Scientist: What is the target?

Colleague: Flavodoxin I from Bacillales, a small electron-carrying protein. The site is a mostly helical surface with an adjoining strand and loops, mixing nonpolar and charged side chains.

Scientist: Here is the target sequence: MNYKSLKAAIIYASSTGNTLDLAGILQSCFRDFGVEPDLYNAREFRAEGLADLDFAVVATYTWGSGEIPKEMKQVYEAFEQHEVKHLITGAAGTGDRFYPYFCGAVDEFRDMLFVHTNLAATLKIELTPQDKDHERCRQFVKALLARMAI

And here is the starting design, a 77-residue minibinder: MSKSKEAEKVFEIFDEMLQDILDVPDKEKNKQTILILMEAGLKELKELYEEGDEDVSKEDVEEGEKILEEYKEEISQ

Backbone model:
Amino acid sequence: MNYKSLKAAIIYASSTGNTLDLAGILQSCFRDFGVEPDLYNAREFRAEGLADLDFAVVATYTWGSGEIPKEMKQVYEAFEQHEVKHLITGAAGTGDRFYPYFCGAVDEFRDMLFVHTNLAATLKIELTPQDKDHERCRQFVKALLARMAI
Amino acid sequence: MSKSKEAEKVFEIFDEMLQDILDVPDKEKNKQTILILMEAGLKELKELYEEGDEDVSKEDVEEGEKILEEYKEEISQ
């Protein structure tokens, strides 16, 4: 019987609530697989705990012309400045396809996390998550878990 | 003739995986992740068939097996 608890964090920033909804769905998906993630608002996140995690998910909205939001800049810098290549990560977010750089903040985090962590997956959700997006969230979490075997 | 709803969900997940969630610049690890997820999805489909789920046919399982084998050949090149 395996008694070791895997440690996961979901670090989110949300403007209109869409990304918080996404973070909640991702939290539920981790729980379905027996992993209890800590949920952090980006403003409250502290880099000191990164080395102790098995998984980390960044859940962000996109600002301006494809940019990461202000409160996510310190999260971005924390990952950029730490060498946590063992840490399995995912970059998730919400956006609006009406604008030209759909989920551009997810792309920014993807590229940085690929360099500094063990990046496993990305997930781009249009607006608030719909029923079809729940299975996409489940598969995103499964991709992170699958990375443990690689 | 038409796929079951459960088989359709499994096959749609394969398409979504290739386009959506593995937009990650590590091509070799992406291939391994896809293989793991395809194997898990096919296992789920087989379990539904074996449990007598009338929505999943033997043909659905055989199609999933073919998709998996074709992918294994593709990544072995």
């Amino acid at each position: 019987m395996n008694y070791k608890s895997l440690k996961a964090a979901i670090i989110y920033a949300s403007s209109t609530g869409n990304t918080l909804d996404l973070a909640g769905i991702l939290q539920s998906c981790f729980r379905d697989f027996g992993v209890e993630p800590d949920l952090y608002n980006a403003r409250e996140f502290r880099a000191e705990g990164l080395a102790d995690l098995d998984f980390a998910v960044v859940a962000t909205y996109t600002w301006g012309s494809g940019e990461i939001p202000k409160e996510m800049k310190q999260v971005y810098e924390a990952f950029e400045q730490h060498e946590v290549k063992h840490l399995i990560t995912g970059a998730a977010g919400t956006g609006d396809r009406f604008y030209p750089y759909f989920c551009g903040a997810v792309d920014e985090f993807r590229d940085m996390l690929f360099v500094h962590t063990n990046l496993a997956a990305t997930l781009k959700i249009e607006l608030t998550p719909q029923d079809k997006d729940h299975e996409r969230c489940r598969q995103f979490v499964k991709a992170l878990l699958a990375r443990m075997a690689i | 003739m038409s796929k079951s709803k459960e088989a359709e969900k499994v096959f749609e997940i394969f398409d979504e995986m290739l386009q959506d969630i593995l937009d990650v610049p590590d091509k070799e690890k992406n291939k391994q992740t896809i293989l793991i997820l395809m194997e898990a999805g096919l296992k789920e489909l087989k379990e539904l068939y074996e449990e007598g789920d009338e929505d999943v046919s033997k043909e659905d399982v055989e199609e999933g097996e073919k998709i998996l084998e074709e992918y294994k050949e593709e990544i072995s090149q």

Colleague: All structures and binding effects here are computed predictions, not measurements. Site residues on the target are numbered above 100; lower numbers belong to the binder. Each step is compared with the baseline, the best design so far.

Scientist: We begin with F14L in helix 1 and K27E in helix 2. Neither Phe14 nor Lys27 touches the target steadily. What happens?

Colleague: The design ranks higher and becomes the baseline. The new residues make no steady contact either, though binder Val24 gains target Phe114 and Ile13 loses Gln139. The effect may be indirect, and neither edit can take sole credit.

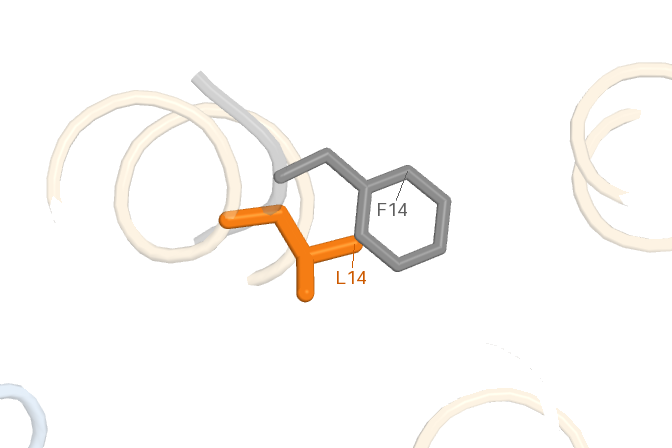
F14L, with no target residue near enough to draw; close-ups show old side chains gray, new ones orange and target residues blue. Here and below, any dashes link polar atoms that lie close in one sampled model; the text counts only contacts that most of the models share.

Scientist: What about V24Q with E44R? Loop residue Val24 packs against target Phe114, Leu119, Ala120 and Ala121, while Glu44 in helix 2 forms a salt bridge with Lys142.

Colleague: That ranks far lower, and no reliable binding arrangement emerges. A polar glutamine may suit that greasy patch poorly, and arginine could repel Lys142.

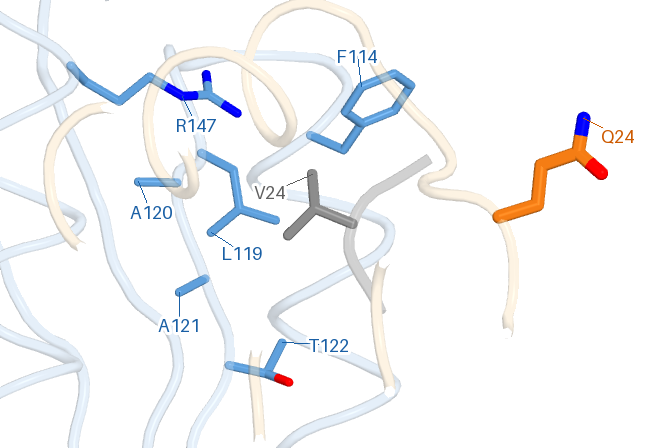
V24Q laid onto the earlier pose, near target Phe114, Leu119, Ala120 and Ala121.

Scientist: And M17F with D26M? Met17 in helix 1 rests on target Gln139, and Asp26 in the loop grazes Phe114.

Colleague: Far lower. Phe17 still meets Gln139, but Met26 has no lasting partner. Binder Glu27 picks up Phe114 as Val24 loses it, and Glu44's salt bridge goes. Either the bulky ring or the altered loop could be unsettling the fit.

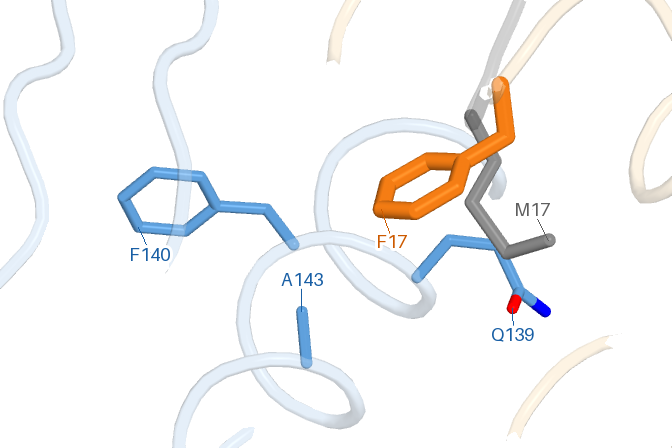
M17F beside target Gln139, Phe140 and Ala143.

Scientist: Now I13V and D23Y. Ile13 has no steady contact here. Loop residue Asp23 pairs with target Arg110, though it also sits near the like-charged Asp107.

Colleague: The pair ranks far lower. Val13 stays out of contact, and Tyr23 lies against Arg110 without a salt bridge. Losing that attraction plausibly costs more than escaping Asp107 saves, although I13V may contribute.

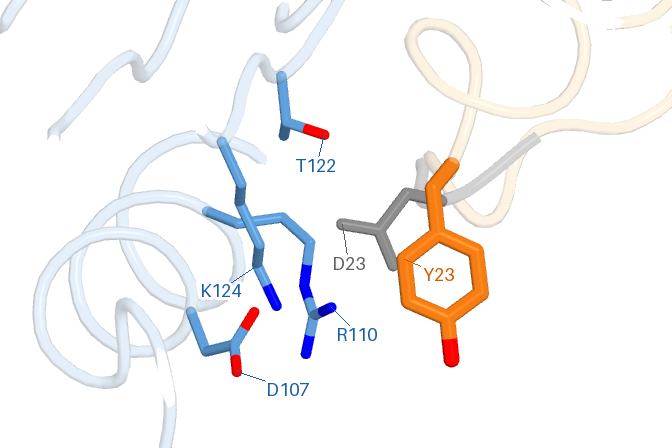
D23Y near target Asp107 and Arg110.

Scientist: Suppose we combine D23Q and V24Y, replacing the aspartate that pairs with Arg110 and the valine on the nonpolar patch.

Colleague: This also ranks far lower. Gln23 only brushes Arg110. Tyr24 packs against Arg110 and Phe114 and hydrogen-bonds to Asp111, but leaves Leu119, Ala120 and Ala121. The new contacts apparently don't replace the charge pair and the valine's compact fit.

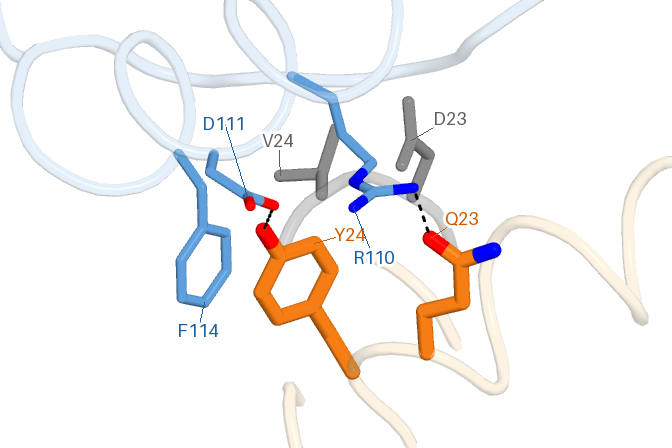
V24Y and D23Q with target Arg110, Asp111 and Phe114, the old binder laid onto the new pose.

Scientist: How about K9R and I13E? Both Lys9 and Ile13 are in helix 1, without steady target contacts.

Colleague: Together they rank higher, and both carry forward. Neither new side chain engages the target steadily, so contacts don't explain it. Arg9 and Glu13, a turn apart, might stabilize the helix, but that is conjecture.

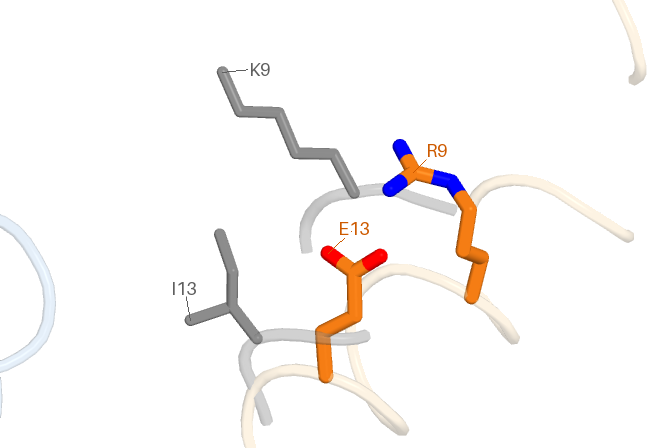
I13E and K9R, the old binder laid onto the new pose, with no target residue near enough to draw.

Scientist: Next is M17I alone. In this baseline, Met17 lies against target Glu135, Arg136 and Gln139.

Colleague: It ranks higher, giving a new baseline. Ile17 keeps the same partners, while binder Val24 loses Ala121. Those polar target side chains have nonpolar stems, and a compact, less flexible isoleucine may settle on them more readily than methionine.

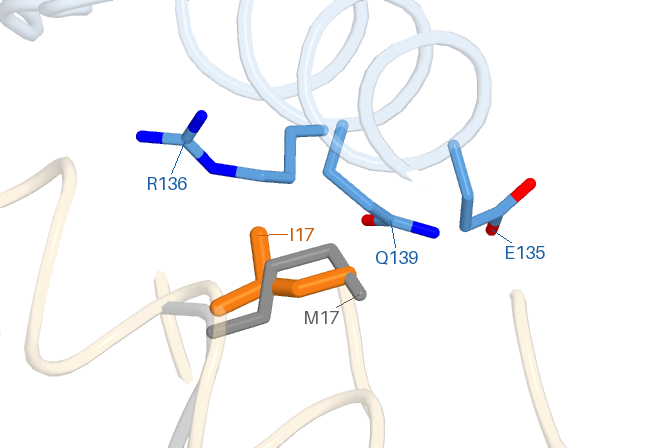
M17I against target Glu135, Arg136 and Gln139.

Scientist: What does E44Q do? Glu44 now pairs with both Arg138 and Lys142 on the target.

Colleague: The ranking is about the same, so the baseline stays. Gln44 loses the salt bridges, while binder Ile21 gains a backbone hydrogen bond to Thr122. The charge pairing seems dispensable, perhaps because water competes for it.

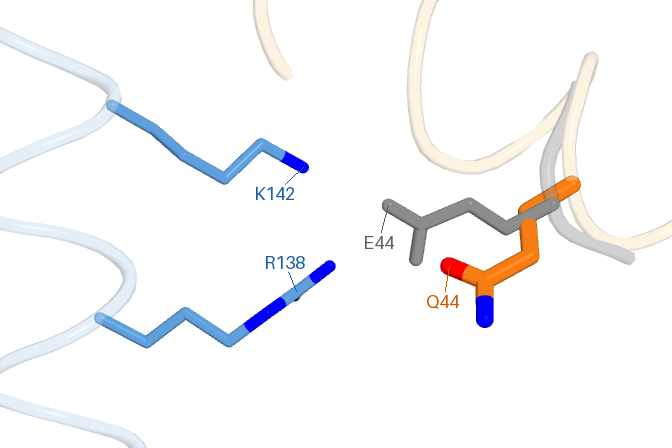
E44Q near target Arg138 and Lys142.

Scientist: Consider E13P with Q32R. Glu13 just skims target Glu135, and Gln32 in helix 2 leans on Ile150.

Colleague: The result ranks far lower. Arg32 still leans on Ile150, and Pro13 has no steady partner. Proline tends to disrupt helices, which makes it a suspect, but the arginine isn't cleared.

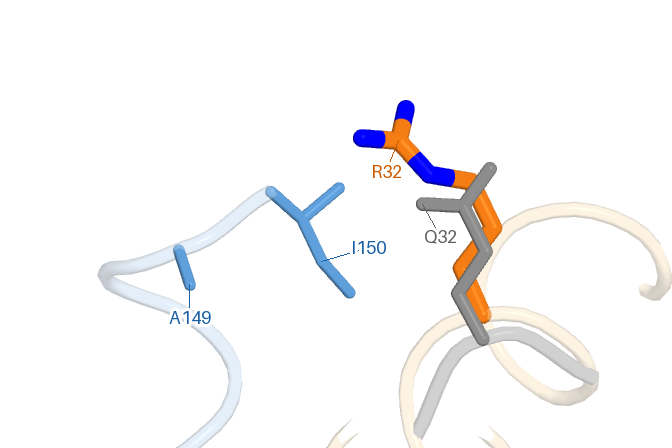
Q32R beside target Ala149 and Ile150.

Scientist: Then L14F, restoring the original residue, with T33V. Leu14 now packs against target Gln139, and Thr33 in helix 2 against Ala143.

Colleague: That ranks lower. Phe14 keeps Gln139, Val33 adds Arg147 to its Ala143 contact, and binder Asp26 pairs with Arg147. However, Ile21 loses Phe140 and Ile36 loses Ile150. A preference for leucine at 14 would fit the first step, though neither step isolates it.

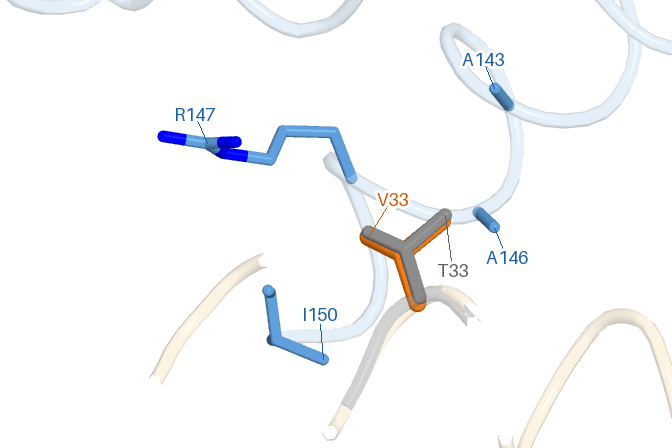
T33V among target Ala143, Ala146, Arg147 and Ile150.

Scientist: What about D26E by itself? Asp26 has only that glancing contact with target Phe114.

Colleague: It ranks far lower, and the prediction cannot place the binder with confidence. The charge is unchanged, and so light a contact hardly explains it. Aspartate's short side chain may help shape the loop leading into helix 2.

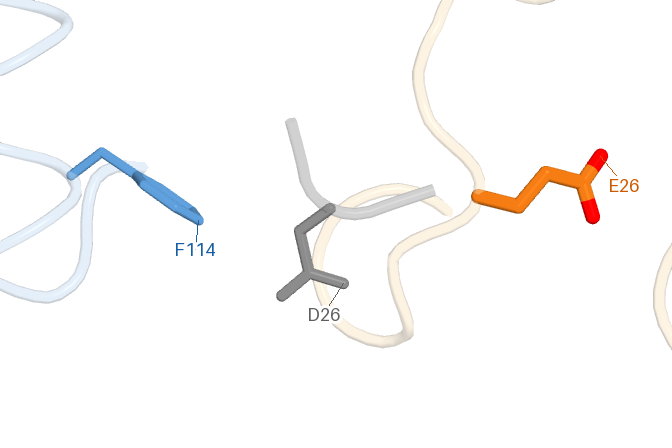
D26E laid onto the earlier pose, near target Phe114.

Scientist: Take I21S with I36L. Ile21 in helix 1 packs against target Gln139 and Phe140, and its backbone hydrogen-bonds to that of Thr122. Ile36 in helix 2 covers Ala146 and Ile150.

Colleague: These rank far lower. Leu36 keeps its partners, but Ser21 merely grazes Ala121 and Thr122, without the hydrogen bond. Binder Leu14, Ile17 and Val24 lose contacts too. Serine is probably too small and polar here, though I36L could share the blame.

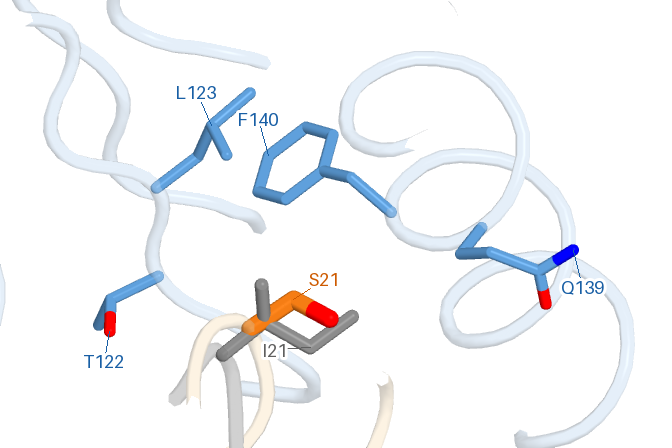
I21S near target Thr122, Leu123, Gln139 and Phe140.

Scientist: And E13H with I17Q? Glu13 skims target Glu135, while Ile17 sits on Glu135, Arg136 and Gln139.

Colleague: Again far lower. Neither new residue holds a contact, Leu14 comes off Gln139, and Leu37 comes off Ala143. Position 17 seems to need a nonpolar side chain despite its polar neighbours, although histidine's share is unknown.

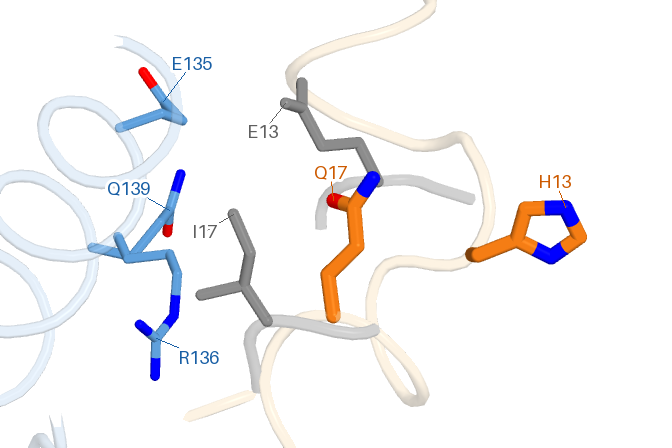
I17Q and E13H near target Glu135, Arg136 and Gln139.

Scientist: How does K29A fare? Lys29 in helix 2 packs against target Arg147 and Ile150, putting positive charges close together.

Colleague: It ranks about level, and the baseline stands. Ala29 only brushes those residues. Lost packing and relieved repulsion may cancel out.

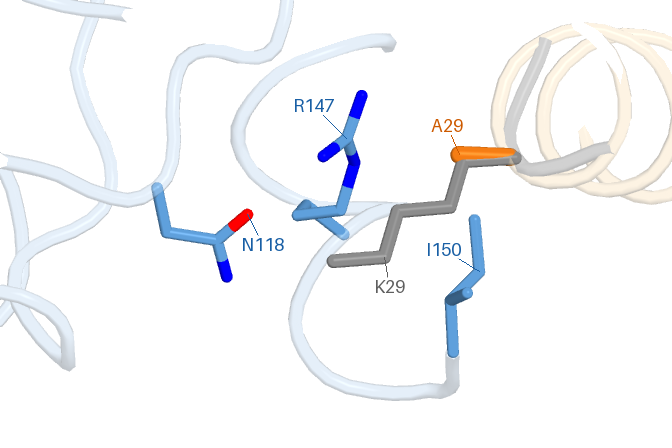
K29A near target Asn118, Arg147 and Ile150.

Scientist: What of L14H, replacing the leucine that rests on target Gln139?

Colleague: That edit alone ranks far lower. His14 has no steady contact. Binder Ile21 loses Gln139 and its backbone bond to Thr122, which passes to Asp20. Leucine probably helps seat helix 1 in a way a polar ring cannot.

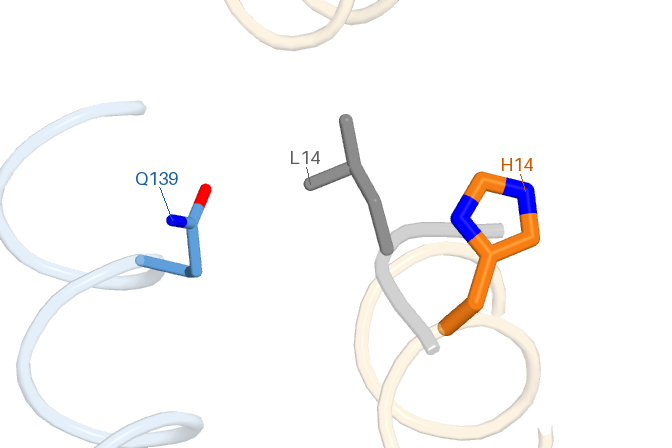
L14H beside target Gln139.

Scientist: Now D20E. Asp20 in helix 1 forms a salt bridge with target Arg136.

Colleague: The ranking barely changes, so the baseline keeps aspartate. Glu20 makes the same salt bridge; the flexible arginine can presumably accommodate either length.

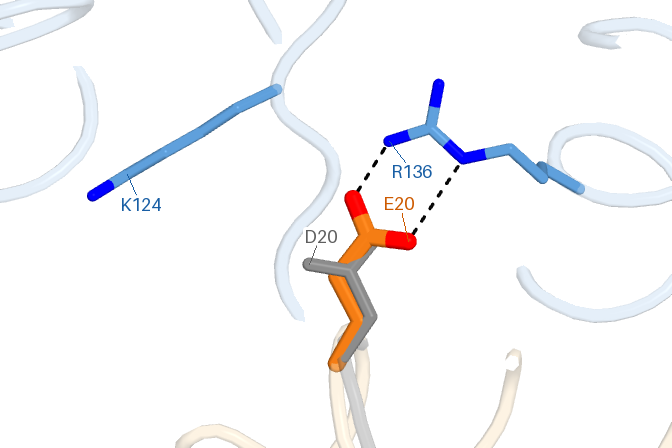
D20E near target Lys124 and Arg136.

Scientist: What about D26A with Q32I? Asp26 grazes target Phe114, and Gln32 rests against Ile150.

Colleague: They rank far lower, with no trustworthy placement on the target. That fits the sensitivity D26E shows at position 26, so we can conclude little about Ile32.

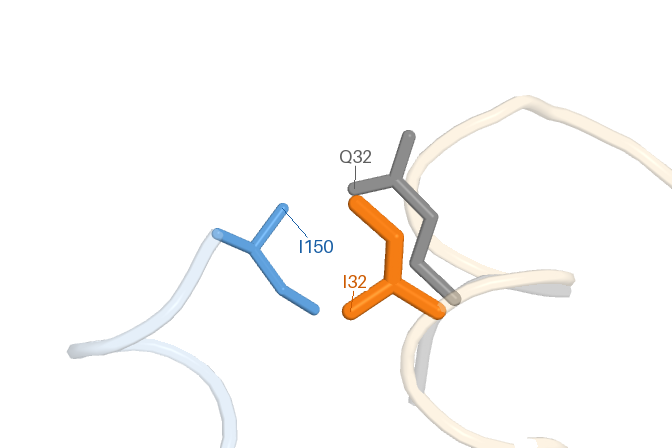
Q32I laid onto the earlier pose, beside target Ile150.

Scientist: And K29L, at the lysine lying along target Arg147 and Ile150?

Colleague: It ranks far lower. The binder shifts, and Leu29 lands on Ala146 instead. Since alanine is tolerated, losing the charge is an unlikely cause. A larger, branched nonpolar group may favor a different, poorer seating.

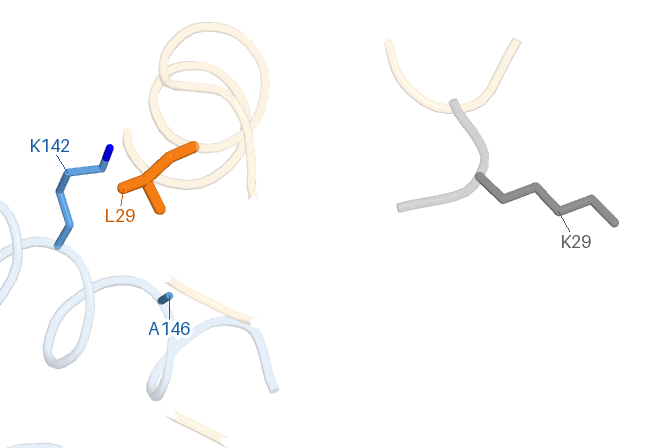
K29L near target Lys142 and Ala146, the old binder laid onto the new pose.

Scientist: Consider D23Q with D26F. Asp23 pairs with target Arg110 near Asp107, and Asp26 lightly meets Phe114.

Colleague: This ranks far lower, leaving the binder's position uncertain. Removing both loop aspartates may sacrifice the charge pair and the loop's shape together, but the effects can't be separated.

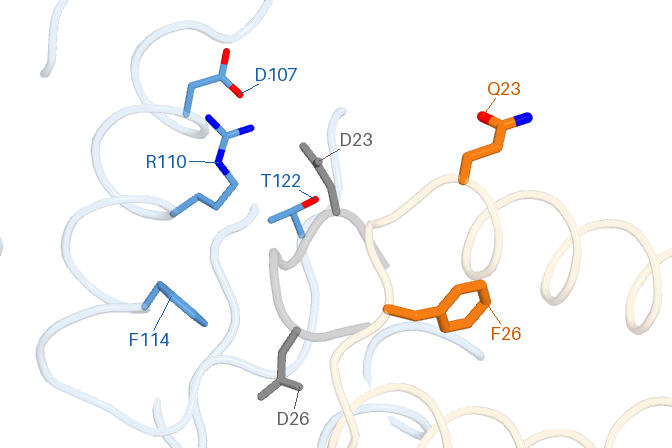
D23Q and D26F laid onto the earlier pose, near target Asp107, Arg110, Phe114 and Thr122.

Scientist: Which design is best overall?

Colleague: The one carrying K9R, I13E, F14L, M17I and K27E. It ranks far higher than the start, with a confidently predicted interface. Its sequence is: MSKSKEAERVFEELDEILQDILDVPDEEKNKQTILILMEAGLKELKELYEEGDEDVSKEDVEEGEKILEEYKEEISQ

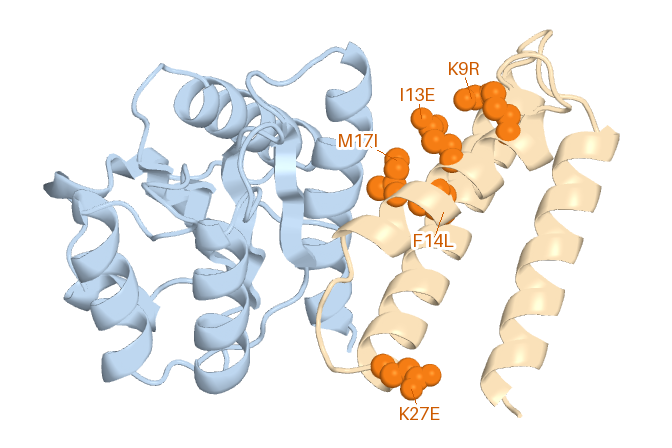
The final complex, target pale blue and binder pale orange, with side chains that differ from the start as orange spheres.

Scientist: So what does this target want from a binder?

Colleague: The predictions favor aliphatic side chains along helix 1: Leu14 on target Gln139, Ile17 across Glu135, Arg136 and Gln139, and Ile21 on Gln139 and Phe140, with its backbone bonded to Thr122. Either acid at position 20 serves for Arg136.

In the loop, they favor Asp23 facing Arg110, a compact Val24 on Phe114, Leu119 and Ala120, and Asp26 specifically, despite its slight contact. Pro25 also rests on Phe114. The evidence for 21, 23 and 24 comes only from paired edits.

In helix 2, Gln32, Thr33, Ile36 and Leu37 cover the target from Lys142 to Ile150, though none is tested alone. Position 44 tolerates glutamine, and 29 tolerates alanine. The predictions argue against leucine at 29, polar replacements at 14, 17, 21 or 24, and even a conservative change to Asp26.